Binder design against L-rhamnose-binding lectin ELEL-1-like

Our target is L-rhamnose-binding lectin ELEL-1-like, from Branchiostoma.

Target sequence: MKTFVVLAFVLAAFFAPSEQLNIVTCEHRTMVLTCGAEEEMVVVAANYGRTSSSPCGGPIQNLRCYAGNSLRIVRNDCNGKSACRVTASNAVFGDPCVGTFKYLEVSYYCRRPL

Starting minibinder: MSGLLSFSKEDVILAAILFVLTIQVVKLQAKKEMREFKERRKRFEKAYGKELGEDLSDTFDQQERQLKERLKRRVRRQYIINSIIFAIIAAA

Folding the sequences together gives this model.
Amino acid sequence: MKTFVVLAFVLAAFFAPSEQLNIVTCEHRTMVLTCGAEEEMVVVAANYGRTSSSPCGGPIQNLRCYAGNSLRIVRNDCNGKSACRVTASNAVFGDPCVGTFKYLEVSYYCRRPL
Amino acid sequence: MSGLLSFSKEDVILAAILFVLTIQVVKLQAKKEMREFKERRKRFEKAYGKELGEDLSDTFDQQERQLKERLKRRVRRQYIINSIIFAIIAAA
């Protein structure tokens, strides 16, 4: 019994919450996301637009800029893959706010399948 | 307190050994993960940099920085959890 309780260190060590990565790519650039070769991506959140003044500079007319299709598009391109590319452009997402320089922001984590 | 949570001196010694060993394993795994990321980055920068005609250093710098912070937190978290488990074993 007692040695099994001490082995709790081993089990607690392998309780590993997947910590998310949050990557920002400026408009007109390509976002490249990677996991390890035996891992797959799980996209948790995505937005093409602007919700902060600090990333990427450029003209800012709107700080409540959201492309509603962002998560769907990024998930379609990236979920289940070990690497993906997504171009941060109006051609891919539409223009949710004309006159504001936009960025693609993606949160994701990597997991082993099975 | 009488119950099933009674630990011998040998159990405390084993817990101390496991404390240290699990920390070292986590550190080695973190080093391996960072090394594998850097190799992956080199491959993708070469392949996609040529294809796209753009500098990919910013997106990979962000990933590397966040990976480094995540691996540090993983080691710190392991230390905290190990400390709690050891304190419970040593107190009983």

Every structure and every effect described here is a computer prediction, not a measurement.

Round 1. We begin with Glu51Lys + Arg73Glu. Glu51, on the binder's first helix, forms a salt bridge with target Arg85, and Arg73, on its second, forms one with target Glu19. The predicted interaction between the target and this variant suffers badly, and the binder can no longer be placed reliably. Both swaps would bring like charges together, a plausible cause, though we cannot divide the blame. The starting sequence remains our working design.

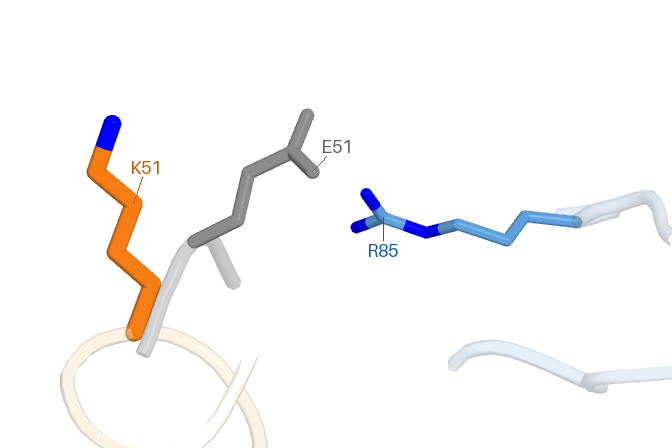
Glu51Lys beside target Arg85, with the old side chain in gray, the new one in orange and the target in blue. Only one of the repeated predictions is pictured each time, with dashes for its possible hydrogen bonds; only those that persist from model to model count as bonds in the text.

Round 2. Next is Thr59Ser, on the binder's second helix, where threonine hydrogen-bonds to the backbone of target Val32. The predicted effect on binding, judged against the working design, is an improvement. Serine keeps the bond and also nestles against Val32, while binder Phe44 shifts from target Thr34 and Ala83 to Val32 and Arg85, and binder Tyr48 leaves Val32. Shedding a methyl group may let the helix sit closer. We keep the swap.

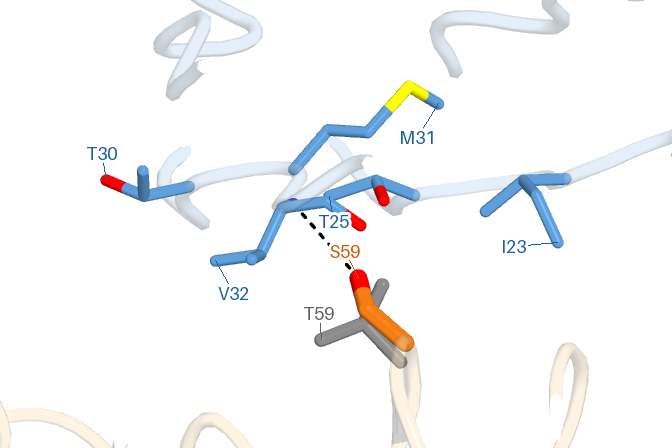
Thr59Ser with target Ile23, Thr25, Thr30, Met31 and Val32.

Round 3. Now consider Leu4Val + Ser59Tyr. Leu4 lies in a binder loop with no lasting target contact, and Ser59 holds target Val32. Here are the consequences: predicted binding worsens sharply, with no dependable bound arrangement. I suspect the tyrosine ring is too large for a spot where serine outdoes threonine, although the pair does not isolate it. We keep neither swap.

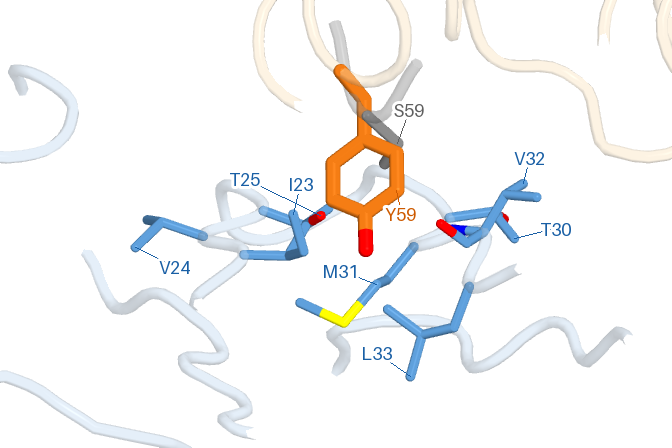
Ser59Tyr laid onto the earlier design's pose, near target Ile23, Thr25, Met31 and Val32.

Round 4. Gln63Asn shortens a second-helix side chain that rests on target Ile23 and hydrogen-bonds to the target's Val32 and Thr34 backbone, as well as to its Thr34 and Tyr108 side chains. When it is applied, contact with the target should weaken greatly. The binder's placement becomes uncertain. Asparagine offers the same amide, but with one carbon less it probably cannot reach those partners. Gln63 stays.

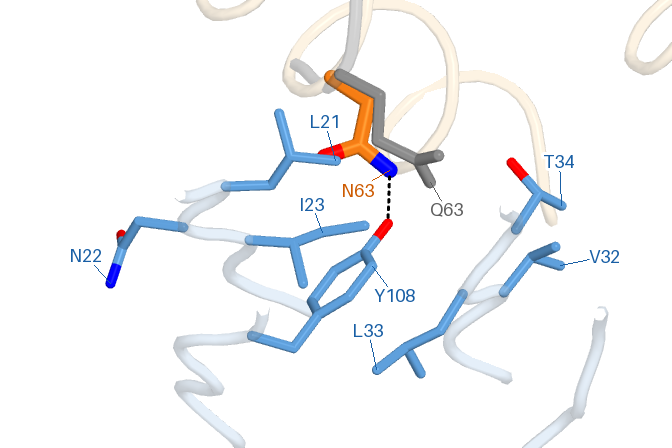
Gln63Asn among target residues including Ile23, Val32, Thr34 and Tyr108.

Round 5. Ile89Val trims a residue near the end of the second helix that leans on target Val5. The modelled interaction with the target is essentially unaffected. Valine only grazes Val5, and binder Gln66 picks up contact with target Asn22. The missing methyl group seems to matter little, and the working design is unchanged.

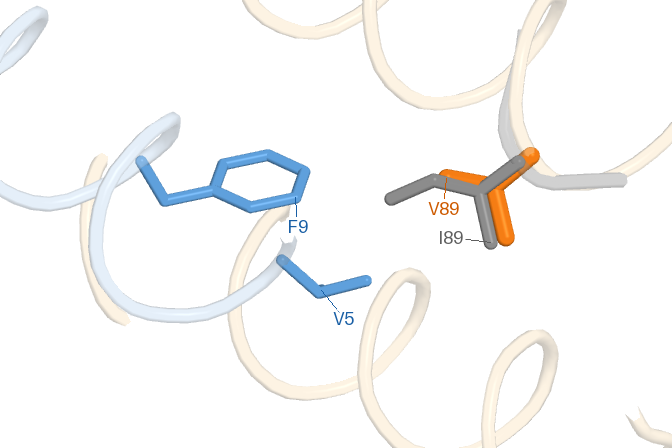
Ile89Val with target Val5 and Phe9.

Round 6. Leu52Glu puts a charge on the first helix, where leucine just brushes target Arg85. Its computed effect on binding, against the working design, is about neutral. Glutamate makes a glancing contact with target Thr30 and no salt bridge to Arg85. Apparently, having an opposite charge in the neighborhood is not enough. We stay with leucine.

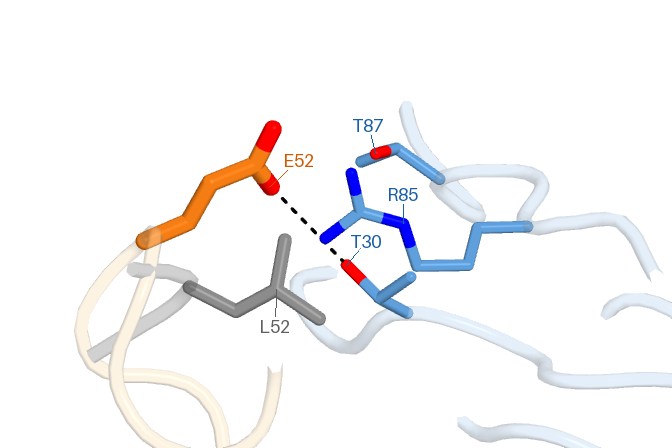
Leu52Glu with target Thr30, Arg85 and Thr87.

Round 7. We turn to Ser6Ile + Leu14Glu. Ser6, in a binder loop, skims target Met1, while Leu14, on the first helix, lies against target Lys2 and Val5. For this pair, predicted binding holds. Neither new residue keeps a regular target contact, but binder Gln66 meets target Asn22, and binder Arg70 gains a salt bridge and a hydrogen bond with target Glu19. Those gains may offset the loss. Neither swap goes forward.

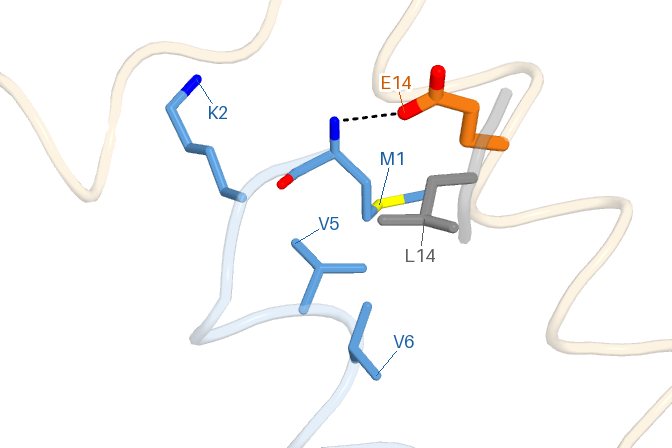
Leu14Glu with target Met1, Lys2, Val5 and Val6.

Round 8. Gln78His changes a second-helix residue that sits against target Ala13. With it applied, contact with the target is expected to weaken. Histidine still touches Ala13, so the local contact does not explain the result. Elsewhere, among other shifts, binder Leu18 leaves target Val5 and binder Arg77 loses its hydrogen bond to the backbone of target Phe15. Perhaps the stiffer ring disturbs the fit. We retain glutamine.

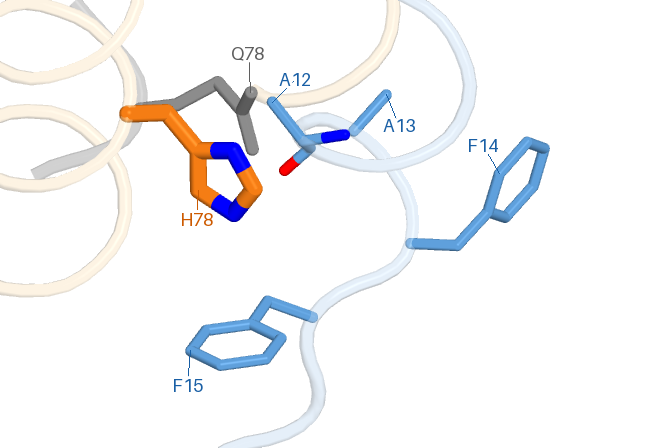
Gln78His with target Ala12, Ala13, Phe14 and Phe15.

Round 9. Asp58Phe replaces a second-helix acid that lightly touches target Val24. The predicted interaction between the target and this variant benefits. The ring only brushes target Val24 and Thr25, but binder Asp55 gains a hydrogen bond to the backbone of target Thr30. Binder Phe44 returns to target Thr34 and Ala83, and binder Tyr48 leaves target Arg85. A nonpolar group may suit the neighboring valine better than a charge, though such faint contact is a thin explanation. The swap joins the working design.

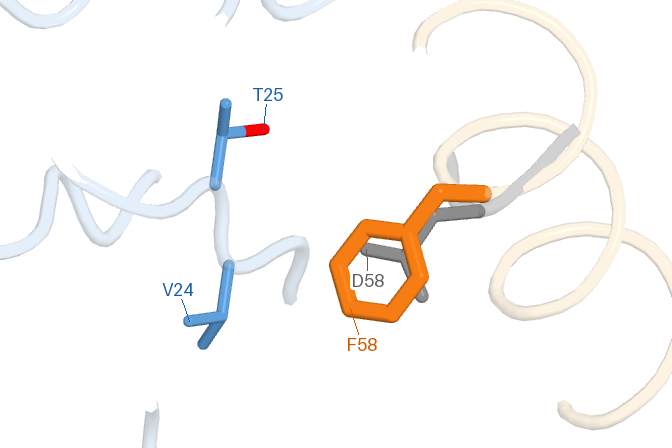
Asp58Phe with target Val24 and Thr25.

Round 10. Asp55Gln removes a nearby charge on the same helix. The aspartate lies against target Arg29 and Thr30, with a salt bridge to the first and a hydrogen bond to the backbone of the second. The predicted effect on binding is a large reduction. Glutamine keeps that hydrogen bond and still touches Arg29, but the bridge and the packing on Thr30 disappear, as do more distant contacts with target Leu21 and Phe15. The negative charge probably anchors this end of the helix, and we leave it in place.

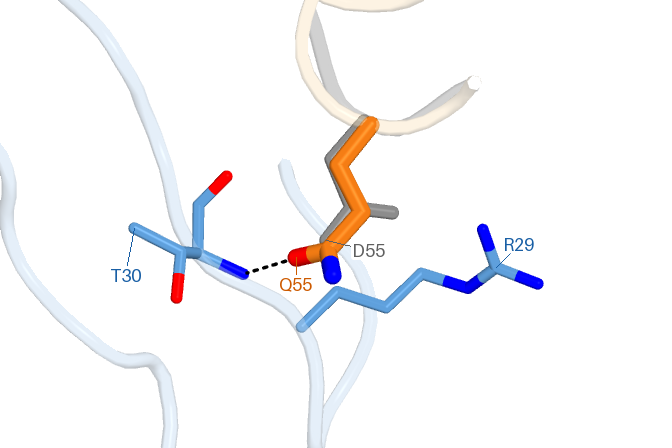
Asp55Gln with target Arg29 and Thr30.

Round 11. Now it is Glu10Met, early in the first helix, where glutamate scarcely reaches target Lys2. As for the consequences, computed binding holds. Methionine finds no consistent partner, binder Phe7 leaves target Val5, and binder Asp11 leaves target Met1. These peripheral contacts appear to contribute little. We set the swap aside.

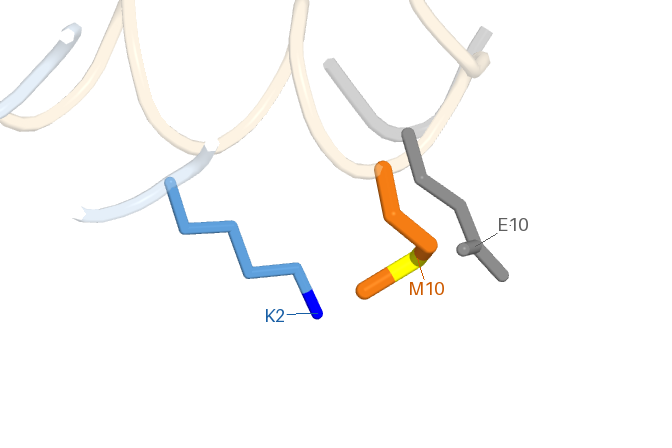
Glu10Met with target Lys2.

Round 12. Arg70His + Ile89Val makes two changes on the second helix. Arg70 engages target Glu19 through packing, a salt bridge and a hydrogen bond to its backbone, while Ile89 rests on target Val5. When both are applied, contact with the target is predicted to strengthen. Histidine stays against Glu19 and bonds to the backbone of target Gln20, and valine just skims Val5. Binder Arg74 takes over from Arg73 in bridging to Glu19, although binder Glu33 now brings a like charge close. Since Ile89Val alone is neutral in an earlier design, histidine is the likelier contributor. We carry both forward.

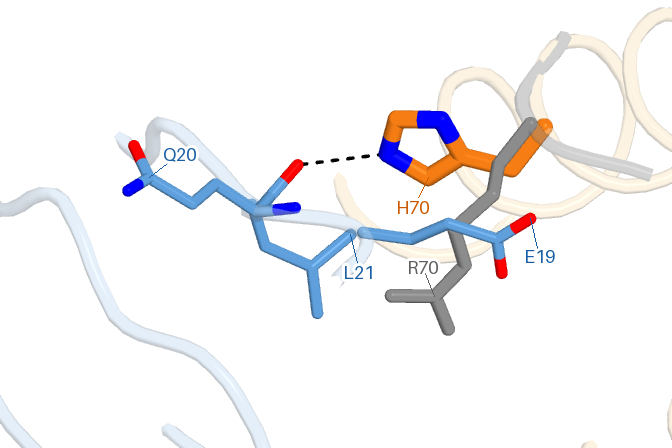
Arg70His with target Glu19, Gln20 and Leu21.

Round 13. Ile85Phe enlarges a second-helix residue that lies across target Ala8 and Phe9. The computed interaction with the target is largely unaffected. Phenylalanine keeps both contacts and adds target Val5, which suggests that there is room here but little reward for filling it. The working design keeps isoleucine.

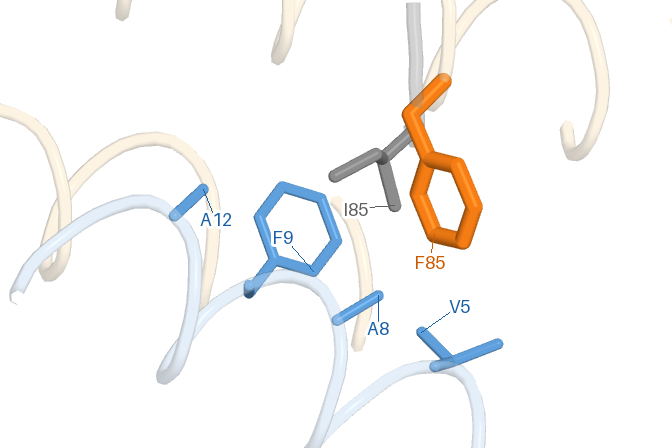
Ile85Phe with target Val5, Ala8, Phe9 and Ala12.

Round 14. Ile85Val shrinks that same binder residue over target Ala8 and Phe9. Judged against the working design, the predicted effect on binding is neutral. Valine still reaches both partners, so the position seems to accept nonpolar side chains of several sizes. Again, isoleucine stays.

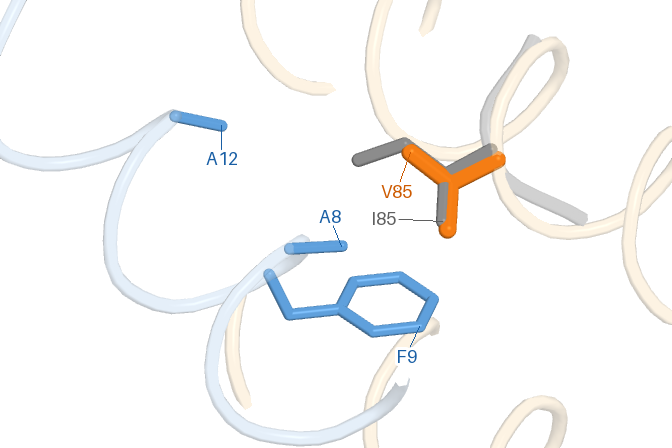
Ile85Val with target Ala8, Phe9 and Ala12.

Round 15. We come to Thr22Phe, on the first helix, where threonine has only marginal contact with target Phe9. With this swap, modelled binding holds about level. The ring settles against target Phe9, Val10 and Ala13, but extra packing along this greasy stretch again seems to buy little. We do not adopt it.

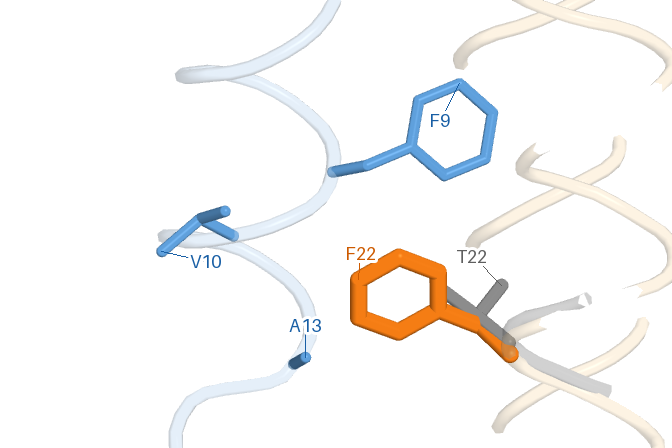
Thr22Phe with target Phe9, Val10 and Ala13.

Round 16. Gln62Arg alters a second-helix residue that fits against target Ile23 and Val24 and hydrogen-bonds to the Val24 backbone. When it is applied, contact with the target is expected to weaken severely. No trustworthy complex emerges. Arginine is longer and charged, and its side chain cannot accept a hydrogen bond, so it probably cannot reproduce the amide's fit along the strand. Glutamine remains.

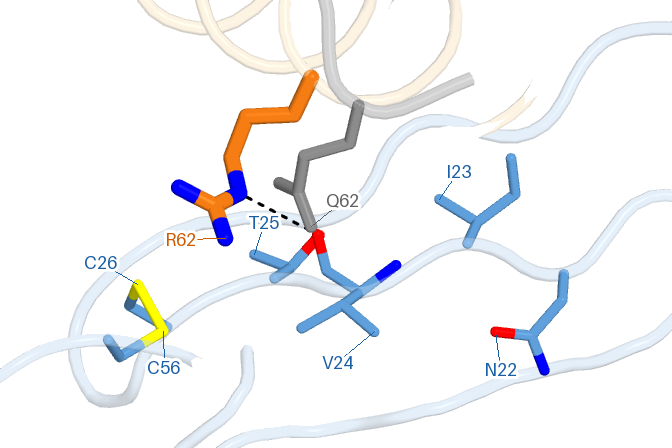
Gln62Arg among target residues including Asn22, Ile23, Val24 and Thr25.

Round 17. Here is Asp11Asn, which neutralizes a first-helix residue in faint contact with target Met1, Lys2 and Val5. The predicted consequence is that binding holds. Asparagine rests on Met1, and binder Glu10 forms a salt bridge with target Lys2, perhaps making up for the lost charge. The working design stands.

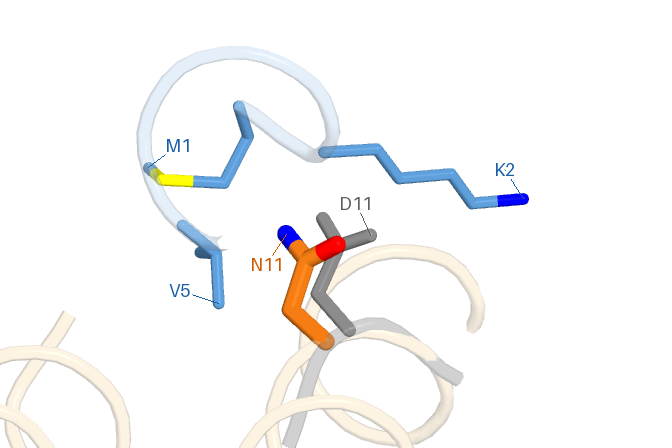
Asp11Asn with target Met1, Lys2 and Val5.

The best design overall comes from round 12 and carries Asp58Phe + Thr59Ser + Arg70His + Ile89Val. It is predicted to bind far better than the start, with a confidently modelled interface.

Final sequence: MSGLLSFSKEDVILAAILFVLTIQVVKLQAKKEMREFKERRKRFEKAYGKELGEDLSFSFDQQERQLKEHLKRRVRRQYIINSIIFAIVAAA

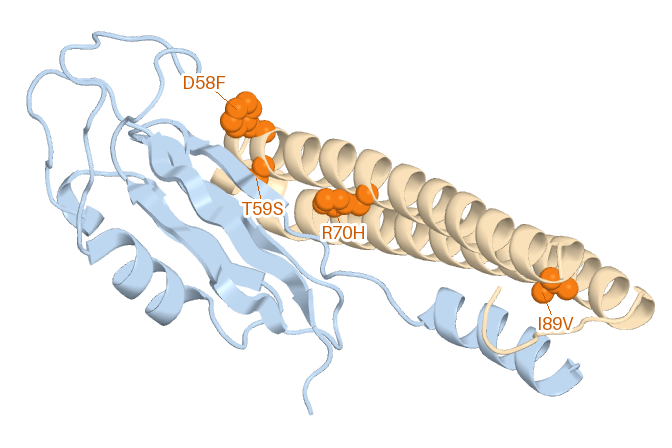
The whole final complex, with the target in pale blue, the binder in pale orange and the side chains that differ from the start as orange spheres.

So what does this target want? The predictions favor a helix that lays well-sized polar side chains along the target's strands: binder Gln62 at the backbone of target Val24, binder Gln63 at target Val32 and Thr34, and a small serine at binder position 59 against Val32. They also favor an acid at binder position 55 facing target Arg29, phenylalanine over aspartate at 58, and probably histidine at 70, with opposite charges available to target Glu19 and Arg85.

The target's nonpolar helix around Val5 and Phe9 is covered by binder residues such as Leu18 and Ile85. Size matters little at binder positions 85 and 89, and added bulk at 22 brings no predicted gain. What the predictions warn against is shortening binder Gln63, putting arginine at 62 or histidine at 78, and trading Asp55 for glutamine. On the evidence of paired swaps, they also discourage a large ring at 59 and reversing the charges at 51 and 73 together.